Interviewer: The target is an SIS domain-containing protein from Leptolinea: MTEVLEYAKHMPEISQAVDVIATAFETGHKLFAAGNGGGACNADQMIGEFVGRFRYQRGPLAAFSLPGLAGLTATGNDFGFDQIYKRQVVGCLKPGDVFVGYSCSGNSPNIIEAIRAANSAGVTTIGFSGWTGKLYKEANIGIALPPCNWQSLEEVQLILTHLICELVEARICANDPTAYRVH

The starting design is a 71-residue minibinder: SEEERLEELEMRLAELIMEMAKIIEPMADDEDDEDAEEAQKSENYKKLKKLVSEAREVLREIFEVRAKINN

In silico complex, binder last:
Amino acid sequence: MTEVLEYAKHMPEISQAVDVIATAFETGHKLFAAGNGGGACNADQMIGEFVGRFRYQRGPLAAFSLPGLAGLTATGNDFGFDQIYKRQVVGCLKPGDVFVGYSCSGNSPNIIEAIRAANSAGVTTIGFSGWTGKLYKEANIGIALPPCNWQSLEEVQLILTHLICELVEARICANDPTAYRVH
Amino acid sequence: SEEERLEELEMRLAELIMEMAKIIEPMADDEDDEDAEEAQKSENYKKLKKLVSEAREVLREIFEVRAKINN
Repeated sequence: MTEVLEYAKHMPEISQAVDVIATAFETGHKLFAAGNGGGACNADQMIGEFVGRFRYQRGPLAAFSLPGLAGLTATGNDFGFDQIYKRQVVGCLKPGDVFVGYSCSGNSPNIIEAIRAANSAGVTTIGFSGWTGKLYKEANIGIALPPCNWQSLEEVQLILTHLICELVEARICANDPTAYRVH
Repeated sequence: SEEERLEELEMRLAELIMEMAKIIEPMADDEDDEDAEEAQKSENYKKLKKLVSEAREVLREIFEVRAKINN
């Protein structure tokens, strides 16, 4: 089976992620996104586009990331680095909310702990990773990264993040007569 | 059928994303000519922009076809 045929099996989840995120915002829920290094940058990009704006003038959407240096260092020091995002999930999210995890390998322990806690709490989970790792397999929705070298994957993650955010915005704004496209 | 069209669009999306990844991936390049390297980077950027634009349109069409299937 060619690589493209295998990769294509994972495309339906991209449009499903748009639906899940848009539904959460439309029903008054919030989104928490997290990653490590470049994955954290991609998570923050998603947050900034929802809290700010991307292609549309509109009200802010309820998205957030890591609670700041004090929260990071306190939880890392007292509970371990694997627990830093899990503690935010447990403390801040409830059913109807969305957790988005970024891990190119799909095996980053602090993301896996957060995904598992979110799943146990009835929070909808989305994972950006290669399709053979734990994150893809354990998230409710996996955004599969193509087979390529590790360095390229974070850039592909960002492109997919932008596409998803734009489509979420478009759906939200389609039902808001006061919103308009600014780009 | 609309289901067959959806499968075609999903295949196309996969092709586009895989091509984006190939453009982004650092190339093993035996050429040391700086001018050739700059021209290749400019062409890759233009190609990437076109691929992203096409992927956006394919995703839009996927939603349209999904709506027809769910009617």

Where do they meet?

Designer: The binder's first helix lies against target residues including V4, Y7, M11, P146 and S152. Its second covers the target's I159, L163 and L167, with salt bridges to D19 and E166. All structures and binding outcomes here are computed, not measured.

Interviewer: Step 1 is A14E/M18F/F63W. What is the net effect on binding?

Designer: Originally, A14 sits against target Y7, A8 and M11, M18 against target E3, V4, Y7 and P147, and F63 against target S15 and V18. The prediction is a large net loss. No reliable pose emerges, so burying a charge at position 14 is only a suspected cause. The starting design remains the baseline.

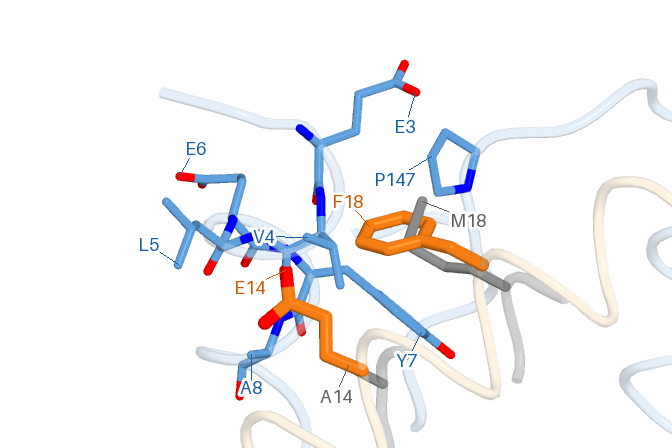
M18F and A14E overlaid on the starting pose near target V4, Y7 and A8, with old side chains gray, new ones orange and target residues blue. Throughout, dashed lines are the polar contacts of just the one model drawn; only those that persist from model to model count as bonds in the text.

Interviewer: Does step 2, E10Y/M20I/R66K, make the binder less effective?

Designer: E10 touches target M11 and P12, M20 grazes target I159, and R66 hydrogen-bonds to target S15 and pairs with D19. The variant is predicted to be about equally effective, so it is not kept. Y10 adds a hydrogen bond to target S15, I20 remains marginal, and K66, still positive, preserves both polar interactions.

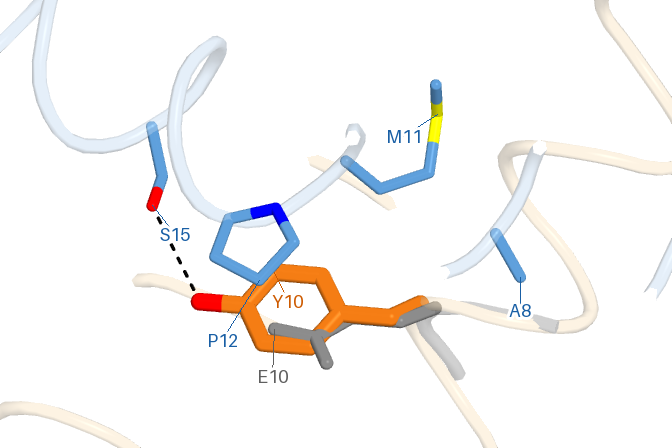
E10Y beside target M11, P12 and S15.

Interviewer: Step 3, V52I/R66K, repeats the lysine swap and changes a valine that brushes target I159 and L163. A colleague expects poorer binding. Is that so?

Designer: No, predicted binding is comparable, and the baseline stays. I52 rests more fully on target I159 and K66 keeps the arginine's partners. One extra carbon apparently adds little.

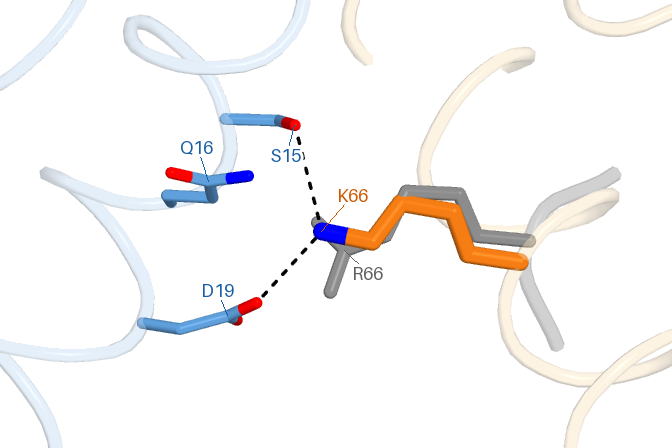
R66K near target S15, Q16 and D19.

Interviewer: In step 4, how does A21I/P26Q look? A21 contacts target P146 and C148, while P26 skims target S152.

Designer: Promising: modelled binding improves, making this the baseline. I21 also reaches target V156, and Q26 has no steady partner. Binder I17 and M18 lose target P146 and P147, respectively. Isoleucine plausibly fills spare hydrophobic space, though removing a helical proline may also help.

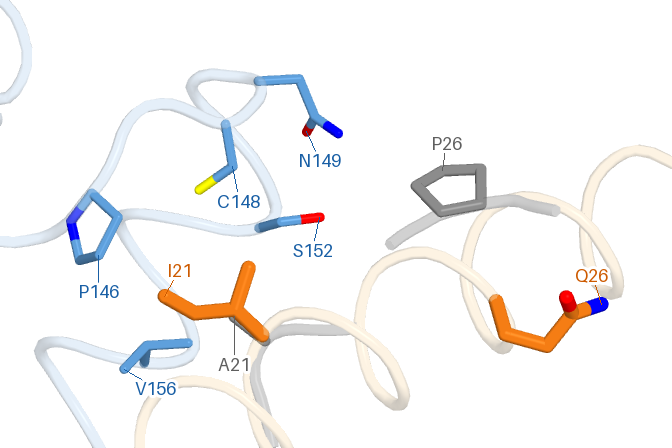
A21I and P26Q with target P146, C148, S152 and V156.

Interviewer: Would step 5, M11I/A28N/V52I, count as affinity maturation?

Designer: In the baseline, binder M11 touches target V4 and L5, A28 has no stable contact, and V52 meets target I159. Predicted affinity does mature, and all three mutations carry forward. N28 hydrogen-bonds to target Q151, S152 and E155, while I11 keeps only L5 and I52 stays on I159. Binder E25 also gains contacts with target C148 and the N149 backbone. Asparagine's amide both donates and accepts hydrogen bonds, making it a likely contributor, though it is not tested alone.

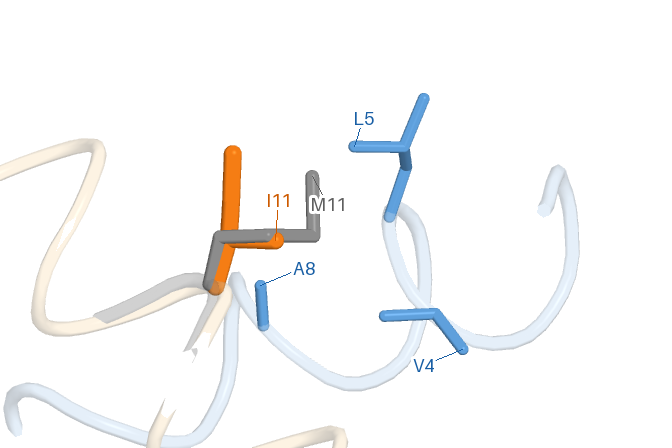
M11I beside target V4, L5 and A8.

Interviewer: Step 6 is E10Y/I17V/I23V. E10 still touches target M11 and P12, I17 meets target Y7, M11 and L160, and I23 lacks a steady partner. What is the net effect?

Designer: Essentially none is predicted, so the baseline holds. V17 keeps only target Y7, and V23 stays unengaged. Y10 gains a hydrogen bond to target S15 as binder R66 loses its own. Position 17 seems to tolerate trimming.

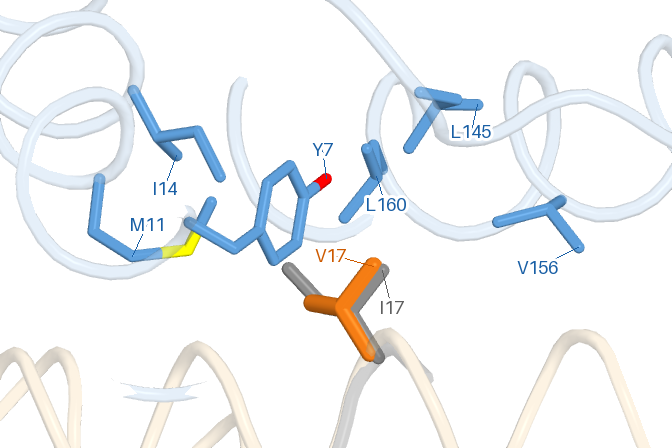
I17V among target Y7, M11 and L160.

Interviewer: Does step 7, M18L/L59V/I62E, render the binder less effective?

Designer: M18 lies on target E3, V4 and Y7, L59 on target I14, L163 and L167, and I62 just reaches target S15. The variant is computed to be far less effective and is dropped. L18 and V59 keep their partners, with L18 adding target P146. E62 grazes target M11, P12 and S15, binder F63 shifts from S15 to D19, and R66 loses its salt bridge. The new negative charge may distract R66, although the other replacements could also fit less well.

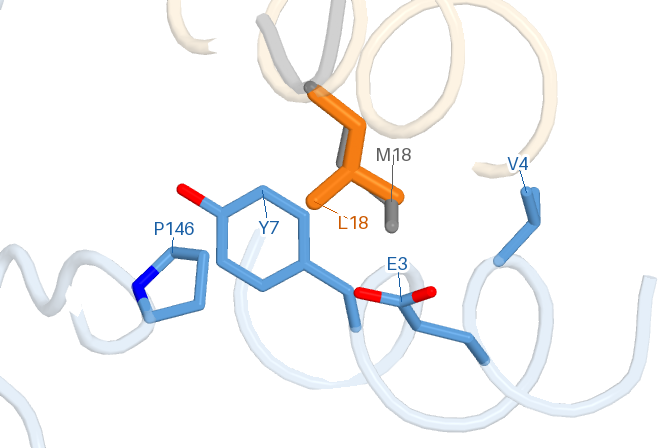
M18L against target E3, V4, Y7 and P146.

Interviewer: Step 8, E10Y/R66K, changes the residues facing target M11 and P12, and S15 and D19. My colleague suspects weaker binding. Your opinion?

Designer: Predicted binding is comparable, and neither mutation is adopted. Those contacts survive, and Y10 hydrogen-bonds to target S15, perhaps merely replacing a bond to water.

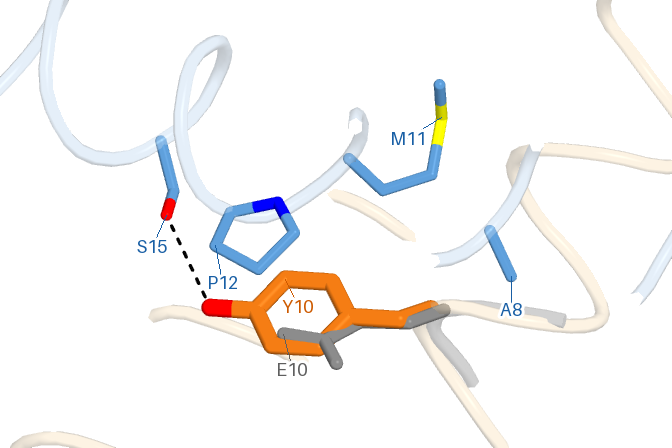
E10Y with target A8, M11, P12 and S15.

Interviewer: How does step 9, E10Q/I11K, look? E10 rests on target M11 and P12, and I11 on target L5.

Designer: Unremarkable, with modelled binding about unchanged and the baseline retained. Q10 keeps both partners, and K11 touches target V4 and L5, probably through its hydrocarbon stem. Both positions appear permissive.

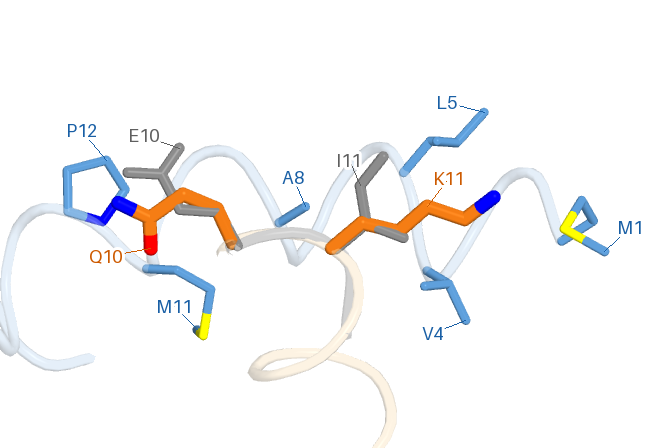
E10Q and I11K near target V4, L5, M11 and P12.

Interviewer: Would step 10, A14M/M20V/R60E, mature affinity?

Designer: A14 nestles against target Y7, A8 and M11, M20 contacts target I159, and R60 pairs with target E166 near R181. Predicted affinity erodes sharply, so the variant is set aside. M14 additionally reaches target V4 and P146, but binder I17 loses Y7 and L160, and M18 loses E3. V20 makes only glancing contacts, and E60 forfeits the salt bridge. Bulk at 14 may wedge the helix away, though the charge reversal could matter too.

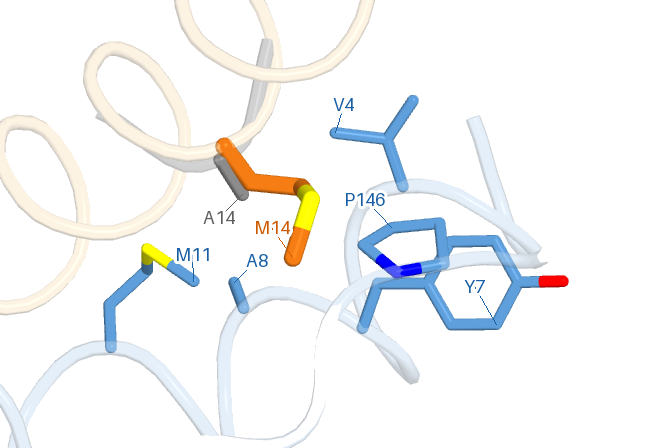
A14M among target V4, Y7, A8, M11 and P146.

Interviewer: What is the net effect of step 11, I24V/E25K/F63L?

Designer: I24 touches target S152, E155 and V156; E25 touches target C148 and hydrogen-bonds to N149; F63 covers target S15 and V18. A net gain is predicted, and this becomes the baseline. V24 keeps its partners, K25 retains only C148, and L63 adds target L167. Binder L48, L59 and R60 gain target I159, S15 and L167, respectively, though L59 loses L163. Smaller hydrophobic side chains may let the helices settle better, but no single mutation can be credited.

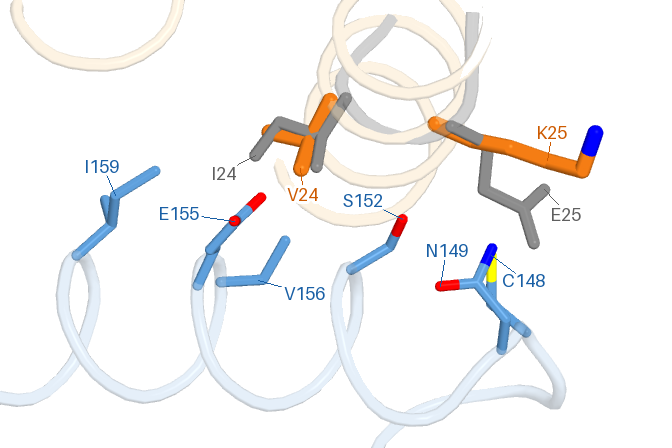
I24V and E25K beside target C148, N149, S152, E155 and V156.

Interviewer: Step 12 is I17V/R66K. I17 contacts target Y7, M11 and L160, while R66 engages target D19 and both the side chain and backbone of S15. Is the binder less effective?

Designer: No, it is predicted to be about as effective, and the baseline stands. V17 retains only target Y7, and K66 loses the backbone bond, suggesting the lost contacts are dispensable.

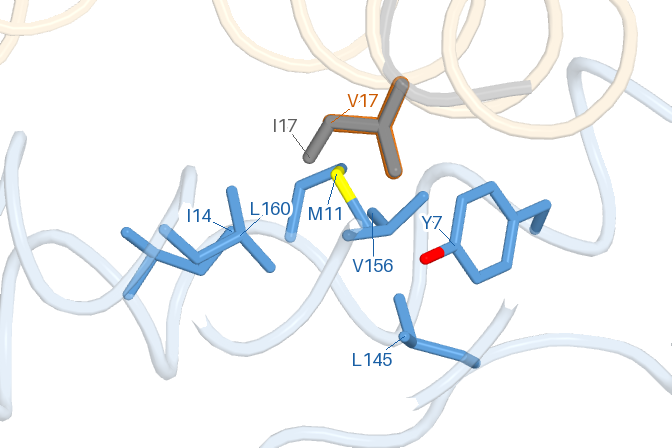
I17V facing target Y7, M11 and L160.

Interviewer: Step 13, S1G/E10Y/R66K, changes an unengaged loop serine, plus the residues on target M11 and P12, and S15 and D19. Is binding poorer, as my colleague thinks?

Designer: No, computed binding is comparable, and nothing carries forward. G1 stays free, Y10 keeps the same partners, and K66 loses only the backbone bond. A positive charge seems sufficient at 66.

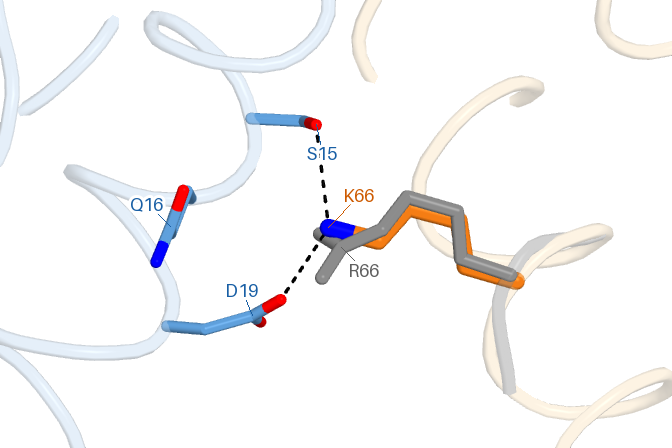
R66K beside target S15, Q16 and D19.

Interviewer: How does step 14, E10Y/S53D, look? E10 meets target M11 and P12, and S53 has no lasting contact.

Designer: Unremarkable: predicted binding stays level, leaving the baseline in place. Y10 keeps those partners, while binder R66 loses its backbone bond to target S15. D53 remains unengaged, which probably explains why its charge is tolerated.

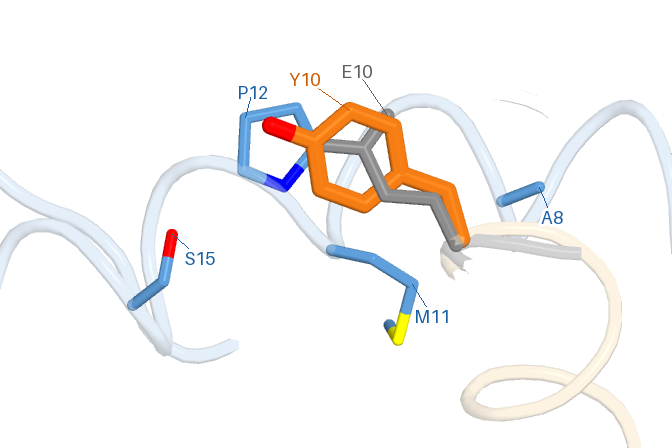
E10Y near target A8, M11 and P12.

Interviewer: Would step 15, L13F/V24A/A55L, be affinity-maturing? L13 touches target M11, V24 sits on target S152, E155 and V156, and A55 grazes target L163.

Designer: No, expected affinity falls steeply, and the variant is discarded. A24 barely reaches its partners, although F13 adds target I14, L55 rests on L163, and binder M20 gains V156. Alanine may leave a gap, or the larger residues may crowd the interface. The contacts cannot settle which.

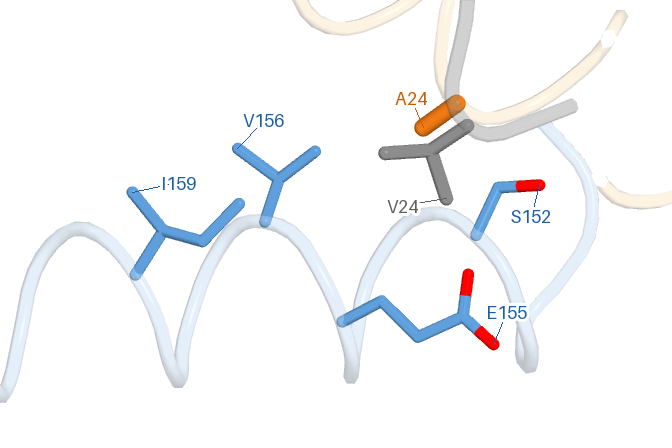
V24A opposite target S152, E155 and V156.

Interviewer: Step 16 applies E10Y/R66K to this baseline, where E10 touches target M11 and P12, and R66 holds target S15 and D19. What is the net effect?

Designer: No appreciable effect is predicted, so neither is kept. Only the backbone bond to target S15 disappears, again suggesting it contributes little.

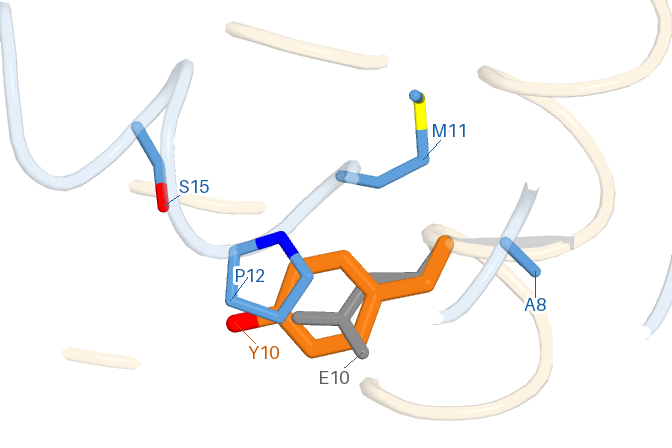
E10Y alongside target M11, P12 and S15.

Interviewer: Which design is best overall?

Designer: The step 11 design, carrying M11I/A21I/I24V/E25K/P26Q/A28N/V52I/F63L, is predicted to bind far better than the start, with a confidently modelled interface. Its sequence is: SEEERLEELEIRLAELIMEMIKIVKQMNDDEDDEDAEEAQKSENYKKLKKLISEAREVLREILEVRAKINN

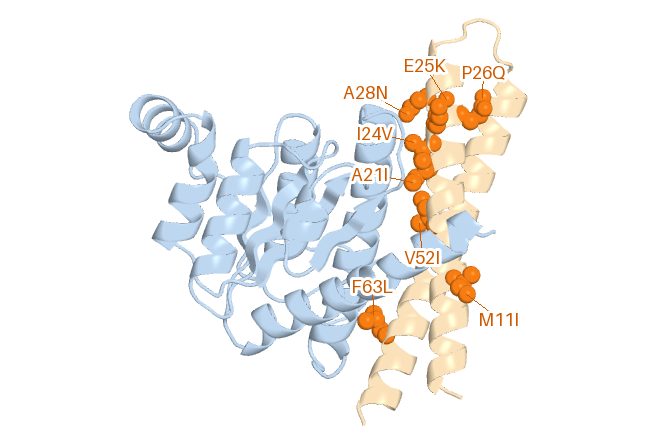
The final complex, with the target pale blue, the binder pale orange and side chains that differ from the start as orange spheres.

Interviewer: What does this target want from a binder?

Designer: The predictions favor closely fitted hydrophobic side chains with polar anchors. On the first helix, that means small A14 against target Y7, A8 and M11, flanked by nonpolar residues at 17 and 18, with I21 and V24 reaching target V156. An amide at 28 suits target Q151, S152 and E155. On the second, they favor leucines at 59 and 63 against target S15 and L167, and positive residues at 56 and 66 facing target E166 and D19. Binder positions 10 and 11 accept varied chemistry.

They disfavor combinations that put charge or bulk at 14, add acids at 60 or 62, or shrink 24 to alanine while enlarging 13 and 55. Because those mutations come in groups, each individual warning remains an inference.